# Design review of a nanobody against a PqqD family chaperone

The target, a lasso peptide biosynthesis chaperone of the PqqD family, presents a face of β-strands joined by a short loop. Hydrophobic and aromatic side chains lie there among hydroxyls and positive charges, so a binder has to cover nonpolar surface without stranding the polar groups beside it.

Target sequence: MLKPSPHVVLTKSQDAAVLLDKRSGSYYRLNPLAVAVYEGLAAGTSQEAVVEELQARFPDARERIEGDVARLIASLRSARLLADA

Starting nanobody: DVQLVESGGGSVQAGGSLRLSCAASGRTSSIFAMAWFRQAPGKEREFVVAILRDIGDASYADSVKGRFTISVDNAKDTVYLQMNSLKPEDTAVYYCAAVSFDDGDDFSYKYWGLGTQVTVSS

Predicted structure:
Amino acid sequence: MLKPSPHVVLTKSQDAAVLLDKRSGSYYRLNPLAVAVYEGLAAGTSQEAVVEELQARFPDARERIEGDVARLIASLRSARLLADA
Amino acid sequence: DVQLVESGGGSVQAGGSLRLSCAASGRTSSIFAMAWFRQAPGKEREFVVAILRDIGDASYADSVKGRFTISVDNAKDTVYLQMNSLKPEDTAVYYCAAVSFDDGDDFSYKYWGLGTQVTVSS
Repeated sequence: MLKPSPHVVLTKSQDAAVLLDKRSGSYYRLNPLAVAVYEGLAAGTSQEAVVEELQARFPDARERIEGDVARLIASLRSARLLADA
Repeated sequence: DVQLVESGGGSVQAGGSLRLSCAASGRTSSIFAMAWFRQAPGKEREFVVAILRDIGDASYADSVKGRFTISVDNAKDTVYLQMNSLKPEDTAVYYCAAVSFDDGDDFSYKYWGLGTQVTVSS
């Protein structure tokens, strides 16, 4: 099960939603899809359930959502912003 | 284009306090976050603290949490670092840095000051 890394915090400002890695000081800007995915995983929701929820909310994008979420998760794992529980 | 100038460094004995300032000038409206890093001789530069300018949200490295406090004065484009309960391992050059979000999502610290020396003797 994927979860946020323990040294990473999500902060929403007036101008952006960002992750801060407290080990490196690096900021990562998140678009609205990325925020929804990150928050779902942080609350303990599986990747499959996050995809299903987003498909229900955005039916016009249904065919793209699974792939977009997979690519986003791969990027977040590569940046060490997510880890296996 | 942004310039950052640190001040307030010096020498203190362990247990003492110092307050650092970092004044930003130039195109400061593009600055999203300001941070302090430090580098001790023979070590890699390490993250100390960052603050988001618009809401004042701050995140600290574990090694300084509870001892250091950052604040921002947006009217002066200046951040302050209050360093209390200083230890010899806090000895380093302290650098101010800034993140700017321009077009083309660059999340790196583009702007750095020249640093201010902090020395904590036992």

All structures and binding effects here come from computation rather than measurement. Numbering runs sequentially along each chain and follows no antibody scheme.

At the start, the nanobody's F32, A33, A50, L52 and F107 surround the target's Y27. CDR2 lies along the target's T11 and S13, and framework F47 meets its K22–G25 loop. Every mutation is in the nanobody, and each step is compared with the parent, the best design so far.

Step 1. F107R replaces a CDR3 ring that rests against the target's Y27, Y28 and R29. Predicted binding is about the same, and the parent stays. R107 finds no lasting contact with the target, which suggests that the ring contributes less than its position implies.

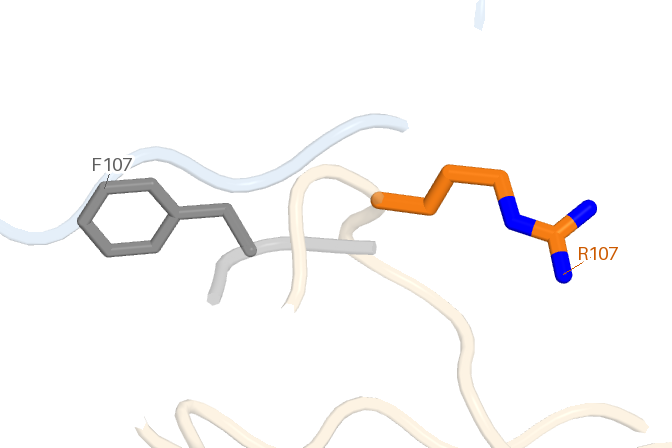
F107R, with the old binder overlaid on the new pose, old side chain gray and new orange; target residues, blue in these close-ups, are too distant to be drawn here. These views use one predicted model apiece and draw its polar contacts as dashes; the text goes by what most predictions agree on, which may be fewer bonds.

Step 2. F32R and D54S come together. F32 in CDR1 covers the target's V18 and Y27, while D54 in CDR2 touches S13, hydrogen-bonds to the Q14 backbone and sits near the like-charged D15. The variant is predicted to bind more weakly and is dropped. It has no reliable placement, so either the charge on a nonpolar patch or the loss of the aspartate's hydrogen bond could be responsible.

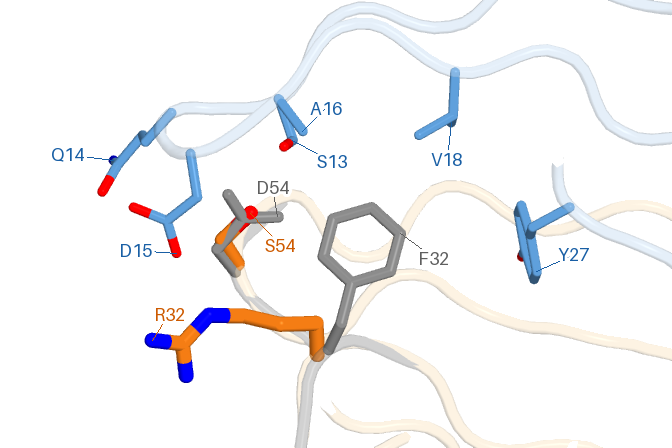
F32R and D54S overlaid on the earlier pose, with target S13, Q14, D15, A16, V18 and Y27.

Step 3. A33L enlarges a CDR1 residue touching the target's Y27, and L52K puts a charge where a CDR2 leucine lies against T11 and Y27. The pair comes out behind in the prediction and is not kept. The model cannot settle on a pose. Leucine may crowd the tyrosine, or lysine may be costly to shield from water.

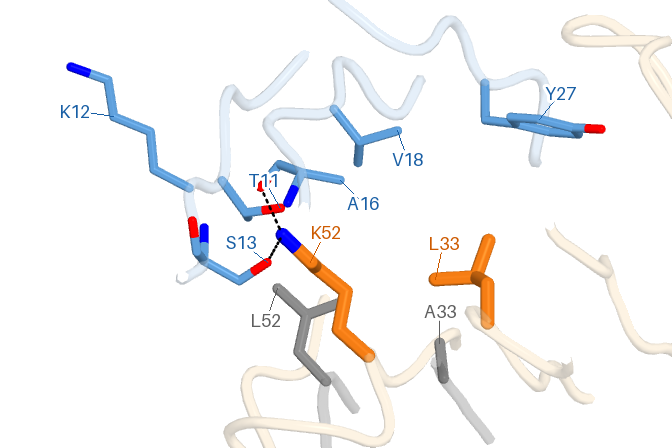
A33L and L52K beside target T11, K12, S13, A16, V18 and Y27.

Step 4. D57T changes a CDR2 residue that touches and hydrogen-bonds to the target's T11, and V99I lengthens a CDR3 residue that only grazes Y27. The modelled interaction gets stronger, and this becomes the parent. T57 still touches T11 without the hydrogen bond, I99 now lies against Y27, and the nanobody's S59 loses contact with K22. Better coverage of the tyrosine is a plausible cause, though neither mutation is tested alone.

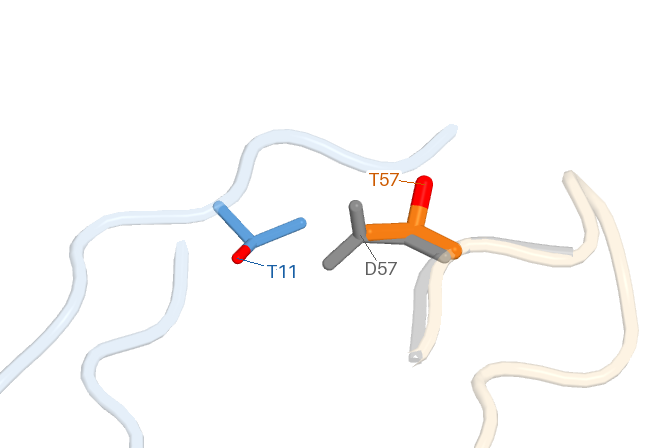
D57T next to target T11.

Step 5. L52G removes the side chain that spans the target's T11 and Y27. Predicted binding is much weaker, so the leucine stays. No dependable pose emerges. Glycine probably leaves a cavity between those residues, and it may also loosen CDR2.

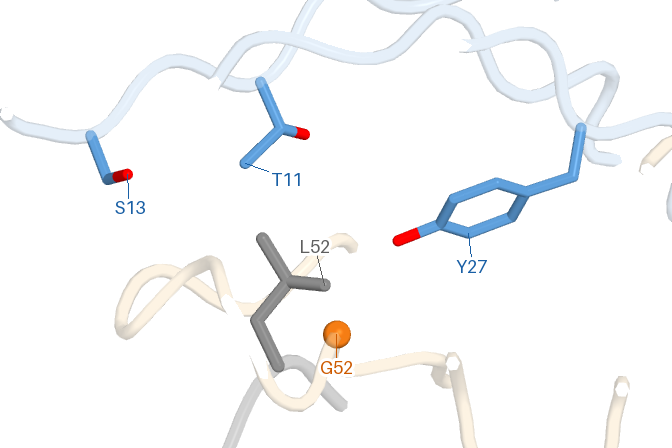
L52G with target T11, S13 and Y27.

Step 6. L52S puts a small polar residue at that same contact, while I55L reshapes a CDR2 side chain resting on the target's S13. This variant falls behind in the prediction and is set aside. Its placement is uncertain. A need for nonpolar bulk at 52 would fit the lysine, glycine and serine results alike, but I55L may contribute here.

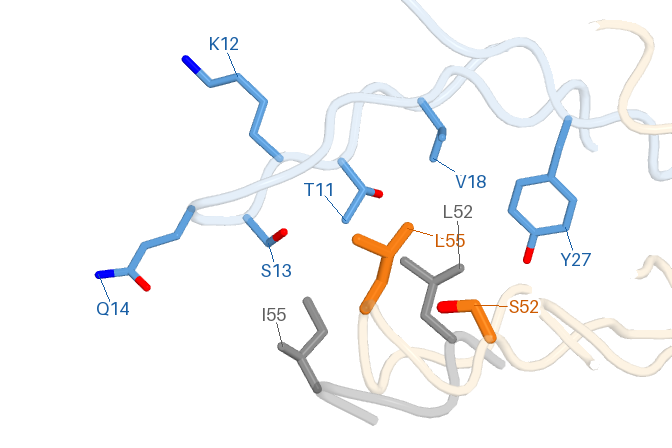
L52S and I55L among target T11, K12, S13, Q14, V18 and Y27.

Step 7. Y109K replaces a CDR3 tyrosine that touches the target's G25 and hydrogen-bonds to its backbone. The design is predicted to bind more tightly and takes over as parent. K109 itself holds no persistent contact, but the interface rearranges. The nanobody's F37 reaches S24, its Y60 backbone hydrogen-bonds to K22, and its F101 meets Y27. Meanwhile F47 leaves S24, S59 leaves L20, and D54 moves away from D15. Removing the ring may let the nanobody sit more favorably.

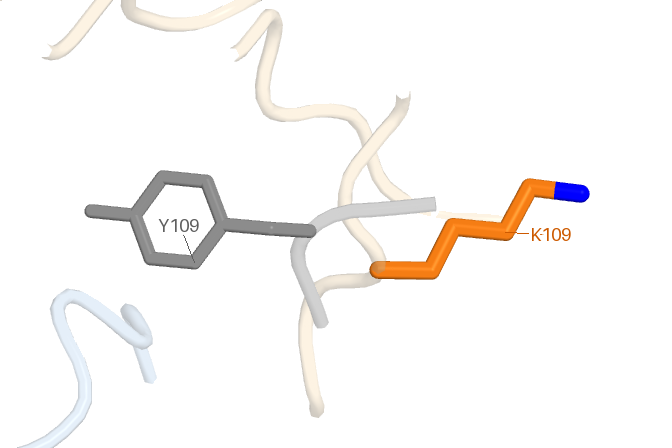
Y109K, with the old binder overlaid on the new pose and no target residue near enough to draw.

Step 8. F101S exchanges a CDR3 ring lying against the target's Y27 and R29 for a small hydroxyl side chain. The modelled interaction gets far weaker, and F101 is retained. The variant cannot be placed with confidence. A phenyl ring can pack against both tyrosine and arginine, and serine likely leaves that surface bare.

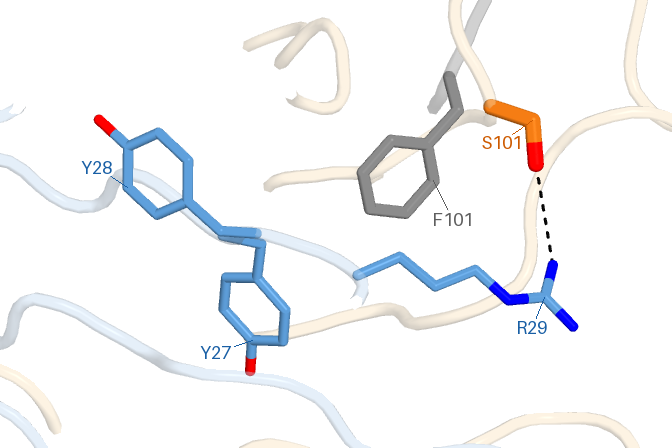
F101S with target Y27, Y28 and R29.

Step 9. K110S shortens a CDR3 lysine that hydrogen-bonds to the target's S26 and to the backbone of S24. It comes out far behind in the prediction, leaving the parent in place. There is no trustworthy pose to inspect, but serine is probably too short to reach the oxygens that the lysine's amino group engages.

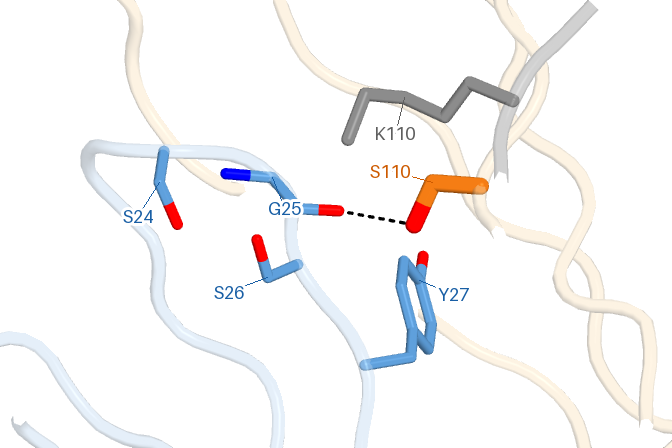
K110S beside target S24, G25, S26 and Y27.

Step 10. D54G and F107D are paired. In this parent, D54 touches the target's S13 and Q14 and bonds to the Q14 backbone, while F107 rests on Y28. Weaker binding is predicted, and neither is adopted. G54 loses hold of the target, D107 still touches Y28, and the nanobody's D106 loses its packing against R29. The cost could lie in the lost CDR2 contacts or in adding acid to an already acidic CDR3.

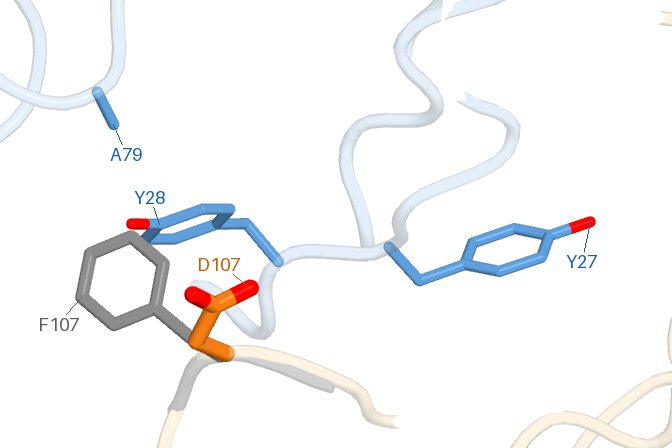
F107D with target Y27, Y28 and A79.

Step 11. L52I moves the branch point of a side chain now touching the target's T11, S13 and Y27. D106P changes a CDR3 residue that lies against R29 and pairs with it backbone to backbone. The variant comes out ahead in the prediction and is the new parent. I52 keeps T11 and Y27, while P106 keeps the backbone bond and rests on Y28. The nanobody's D105 loses a backbone hydrogen bond to R29. Proline may steady the loop and isoleucine preserves nonpolar bulk, but their effects cannot be separated.

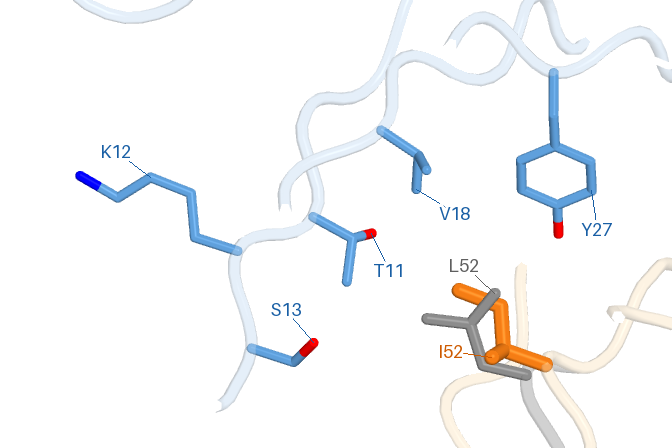
L52I with target T11, K12, S13, V18 and Y27.

Step 12. P106Y puts an aromatic side chain where proline touches the target's Y28 and bonds to the R29 backbone. The modelled interaction weakens, so proline stays. Y106 keeps both contacts and adds packing against R29, and the D105 bond returns, although K110 slips off G25. These contacts do not readily explain the loss; proline's restraint on the backbone may matter more.

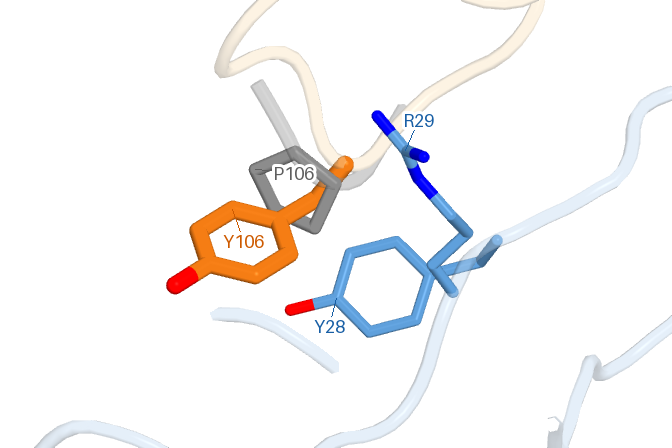
P106Y against target Y28 and R29.

Step 13. In CDR2, A50I enlarges a residue touching the target's Y27, and I55V trims the one on S13. The pair is predicted to bind much more weakly and is discarded. No clear pose forms. Isoleucine may not fit where a methyl group already meets the tyrosine, though the shorter residue at 55 could share the blame.

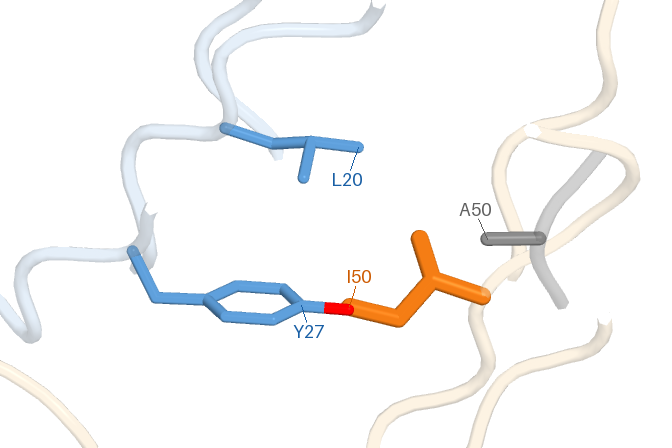
A50I with target L20 and Y27.

Step 14. I51W enlarges a CDR2 residue that just brushes the target's Y27, and F107Y adds a hydroxyl to a ring now touching Y28 and A79. The prediction puts this variant behind the parent, which stays. Y107 keeps those contacts and gains a hydrogen bond to the S75 backbone, but W51 makes no stable contact and T57 leaves T11. Position 51 usually faces a nanobody's core, so tryptophan may distort CDR2.

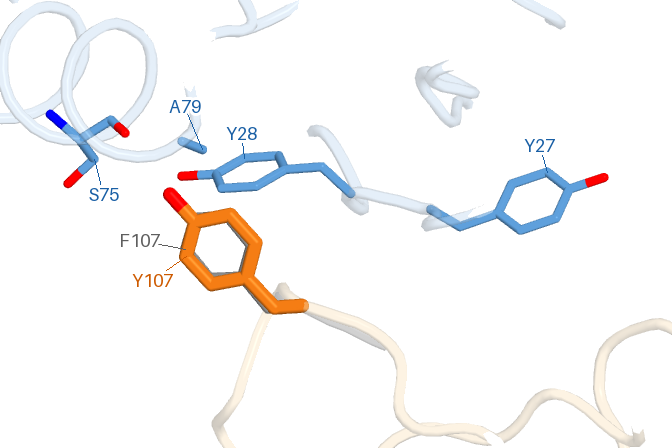
F107Y with target Y27, Y28, S75 and A79.

Step 15. I51L is a conservative change at that same position, and S59E lengthens a residue that hardly reaches the target's L20. Predicted binding is essentially unchanged, and the parent is kept. L51 still only skims Y27, while E59 lies against V9 and L20. The added contact may be offset by placing a carboxylate on nonpolar surface.

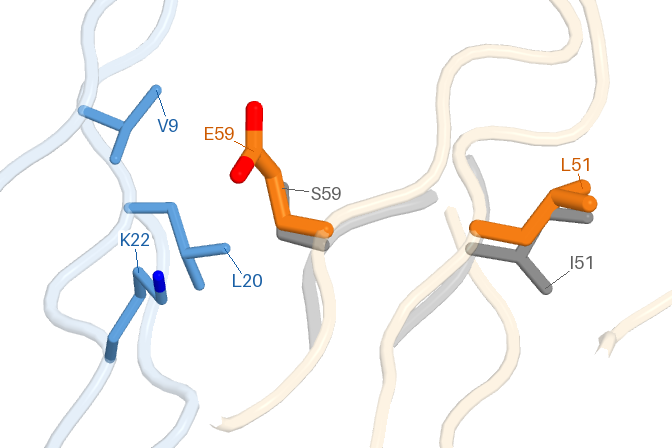
I51L and S59E with target V9, L20 and K22.

Step 16. F107R returns, this time replacing a ring that touches the target's Y28 and A79. The modelled interaction strengthens, and the mutation is carried forward. R107 gives up A79 but stays on Y28, whereas in step 1 it held nothing. The intervening mutations may have positioned it to lie against the tyrosine ring, a common arrangement for arginine.

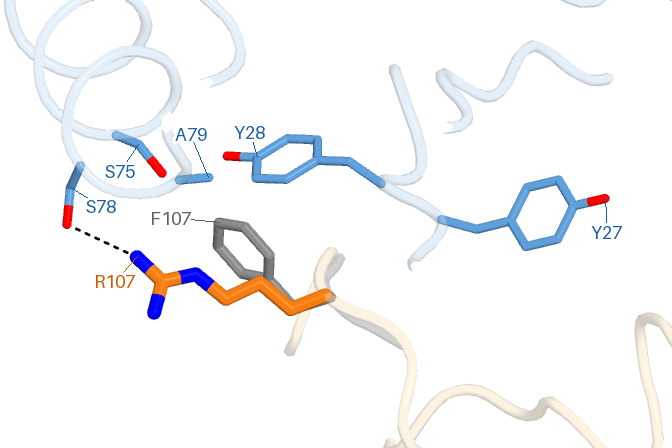
F107R with target Y27, Y28, S75, S78 and A79.

Step 17. A33M and I99W both enlarge residues already in contact with the target's Y27. The result is far behind in the prediction, and both are dropped. The complex has no well-defined pose. Overfilling the space around the tyrosine is the likely reason, and it agrees with step 3, where A33 also grows.

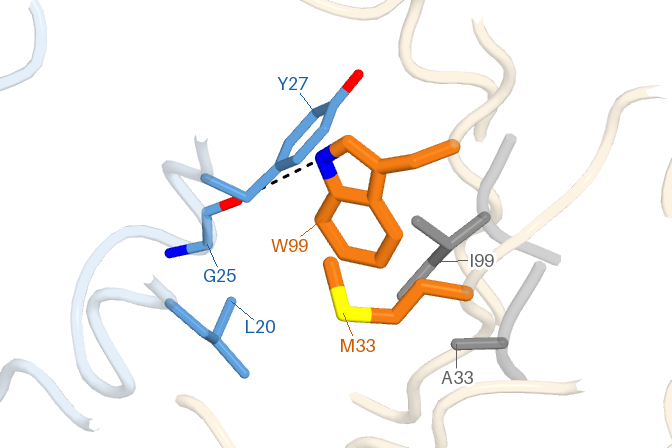
A33M and I99W with target L20, G25 and Y27.

Step 18. A50L enlarges the other alanine against the target's Y27, and K110N shortens the lysine that touches G25 and hydrogen-bonds to S26. Much weaker binding is predicted, so the parent stands. Again the pose is unresolved. Crowding at 50 would fit step 13 and lost reach at 110 would fit step 9, so either or both may be at work.

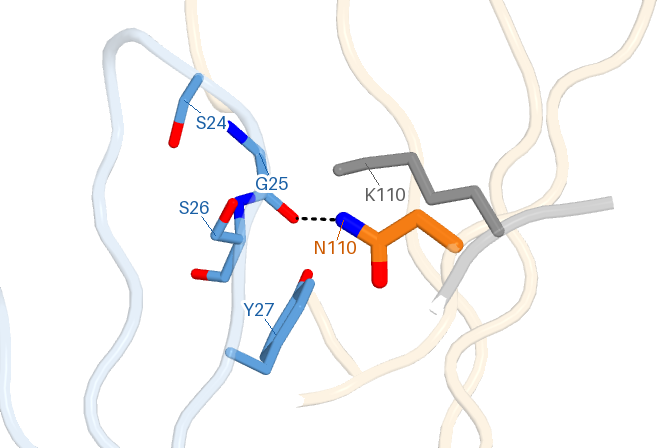
K110N with target S24, G25, S26 and Y27.

The best design overall is the one from step 16, carrying L52I, D57T, V99I, D106P, F107R and Y109K. It is predicted to bind far more tightly than the start, with moderate confidence in the modelled interface.

Final nanobody: DVQLVESGGGSVQAGGSLRLSCAASGRTSSIFAMAWFRQAPGKEREFVVAIIRDIGTASYADSVKGRFTISVDNAKDTVYLQMNSLKPEDTAVYYCAAISFDDGDPRSKKYWGLGTQVTVSS

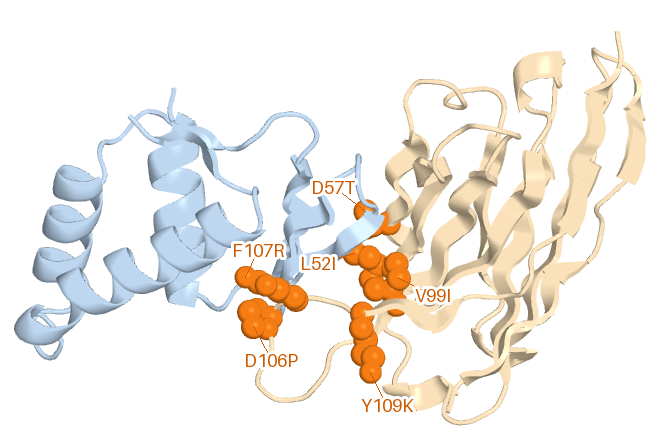
The final complex, with the target pale blue, the nanobody pale orange and side chains that differ from the start as orange spheres.

The predictions favor a fitted nonpolar pocket around the target's Y27, built from the nanobody's F32, A33, A50, I52, I99 and F101. Single mutations support keeping the ring at 101 and a branched hydrophobic side chain at 52. Positions 33 and 50 appear best left small, although that evidence comes only from paired mutations.

Along the target's Y27–R29 strand, the favored design makes backbone hydrogen bonds through S108 and P106, with the proline and R107 resting on Y28. Near the loop, the predictions favor a long hydrogen-bond donor, K110, reaching the target's S26, and prefer lysine to tyrosine at 109. Framework F37 and F47 cover that loop, while Y60 and D62 engage the target's K22 through a backbone hydrogen bond and a salt bridge.

The predictions argue against hollowing out or overfilling the Y27 pocket, putting charge into it, shortening K110, or placing a large residue at 51. Added contacts alone do not ensure a predicted gain, and a mutation that is neutral in one parent can help in another.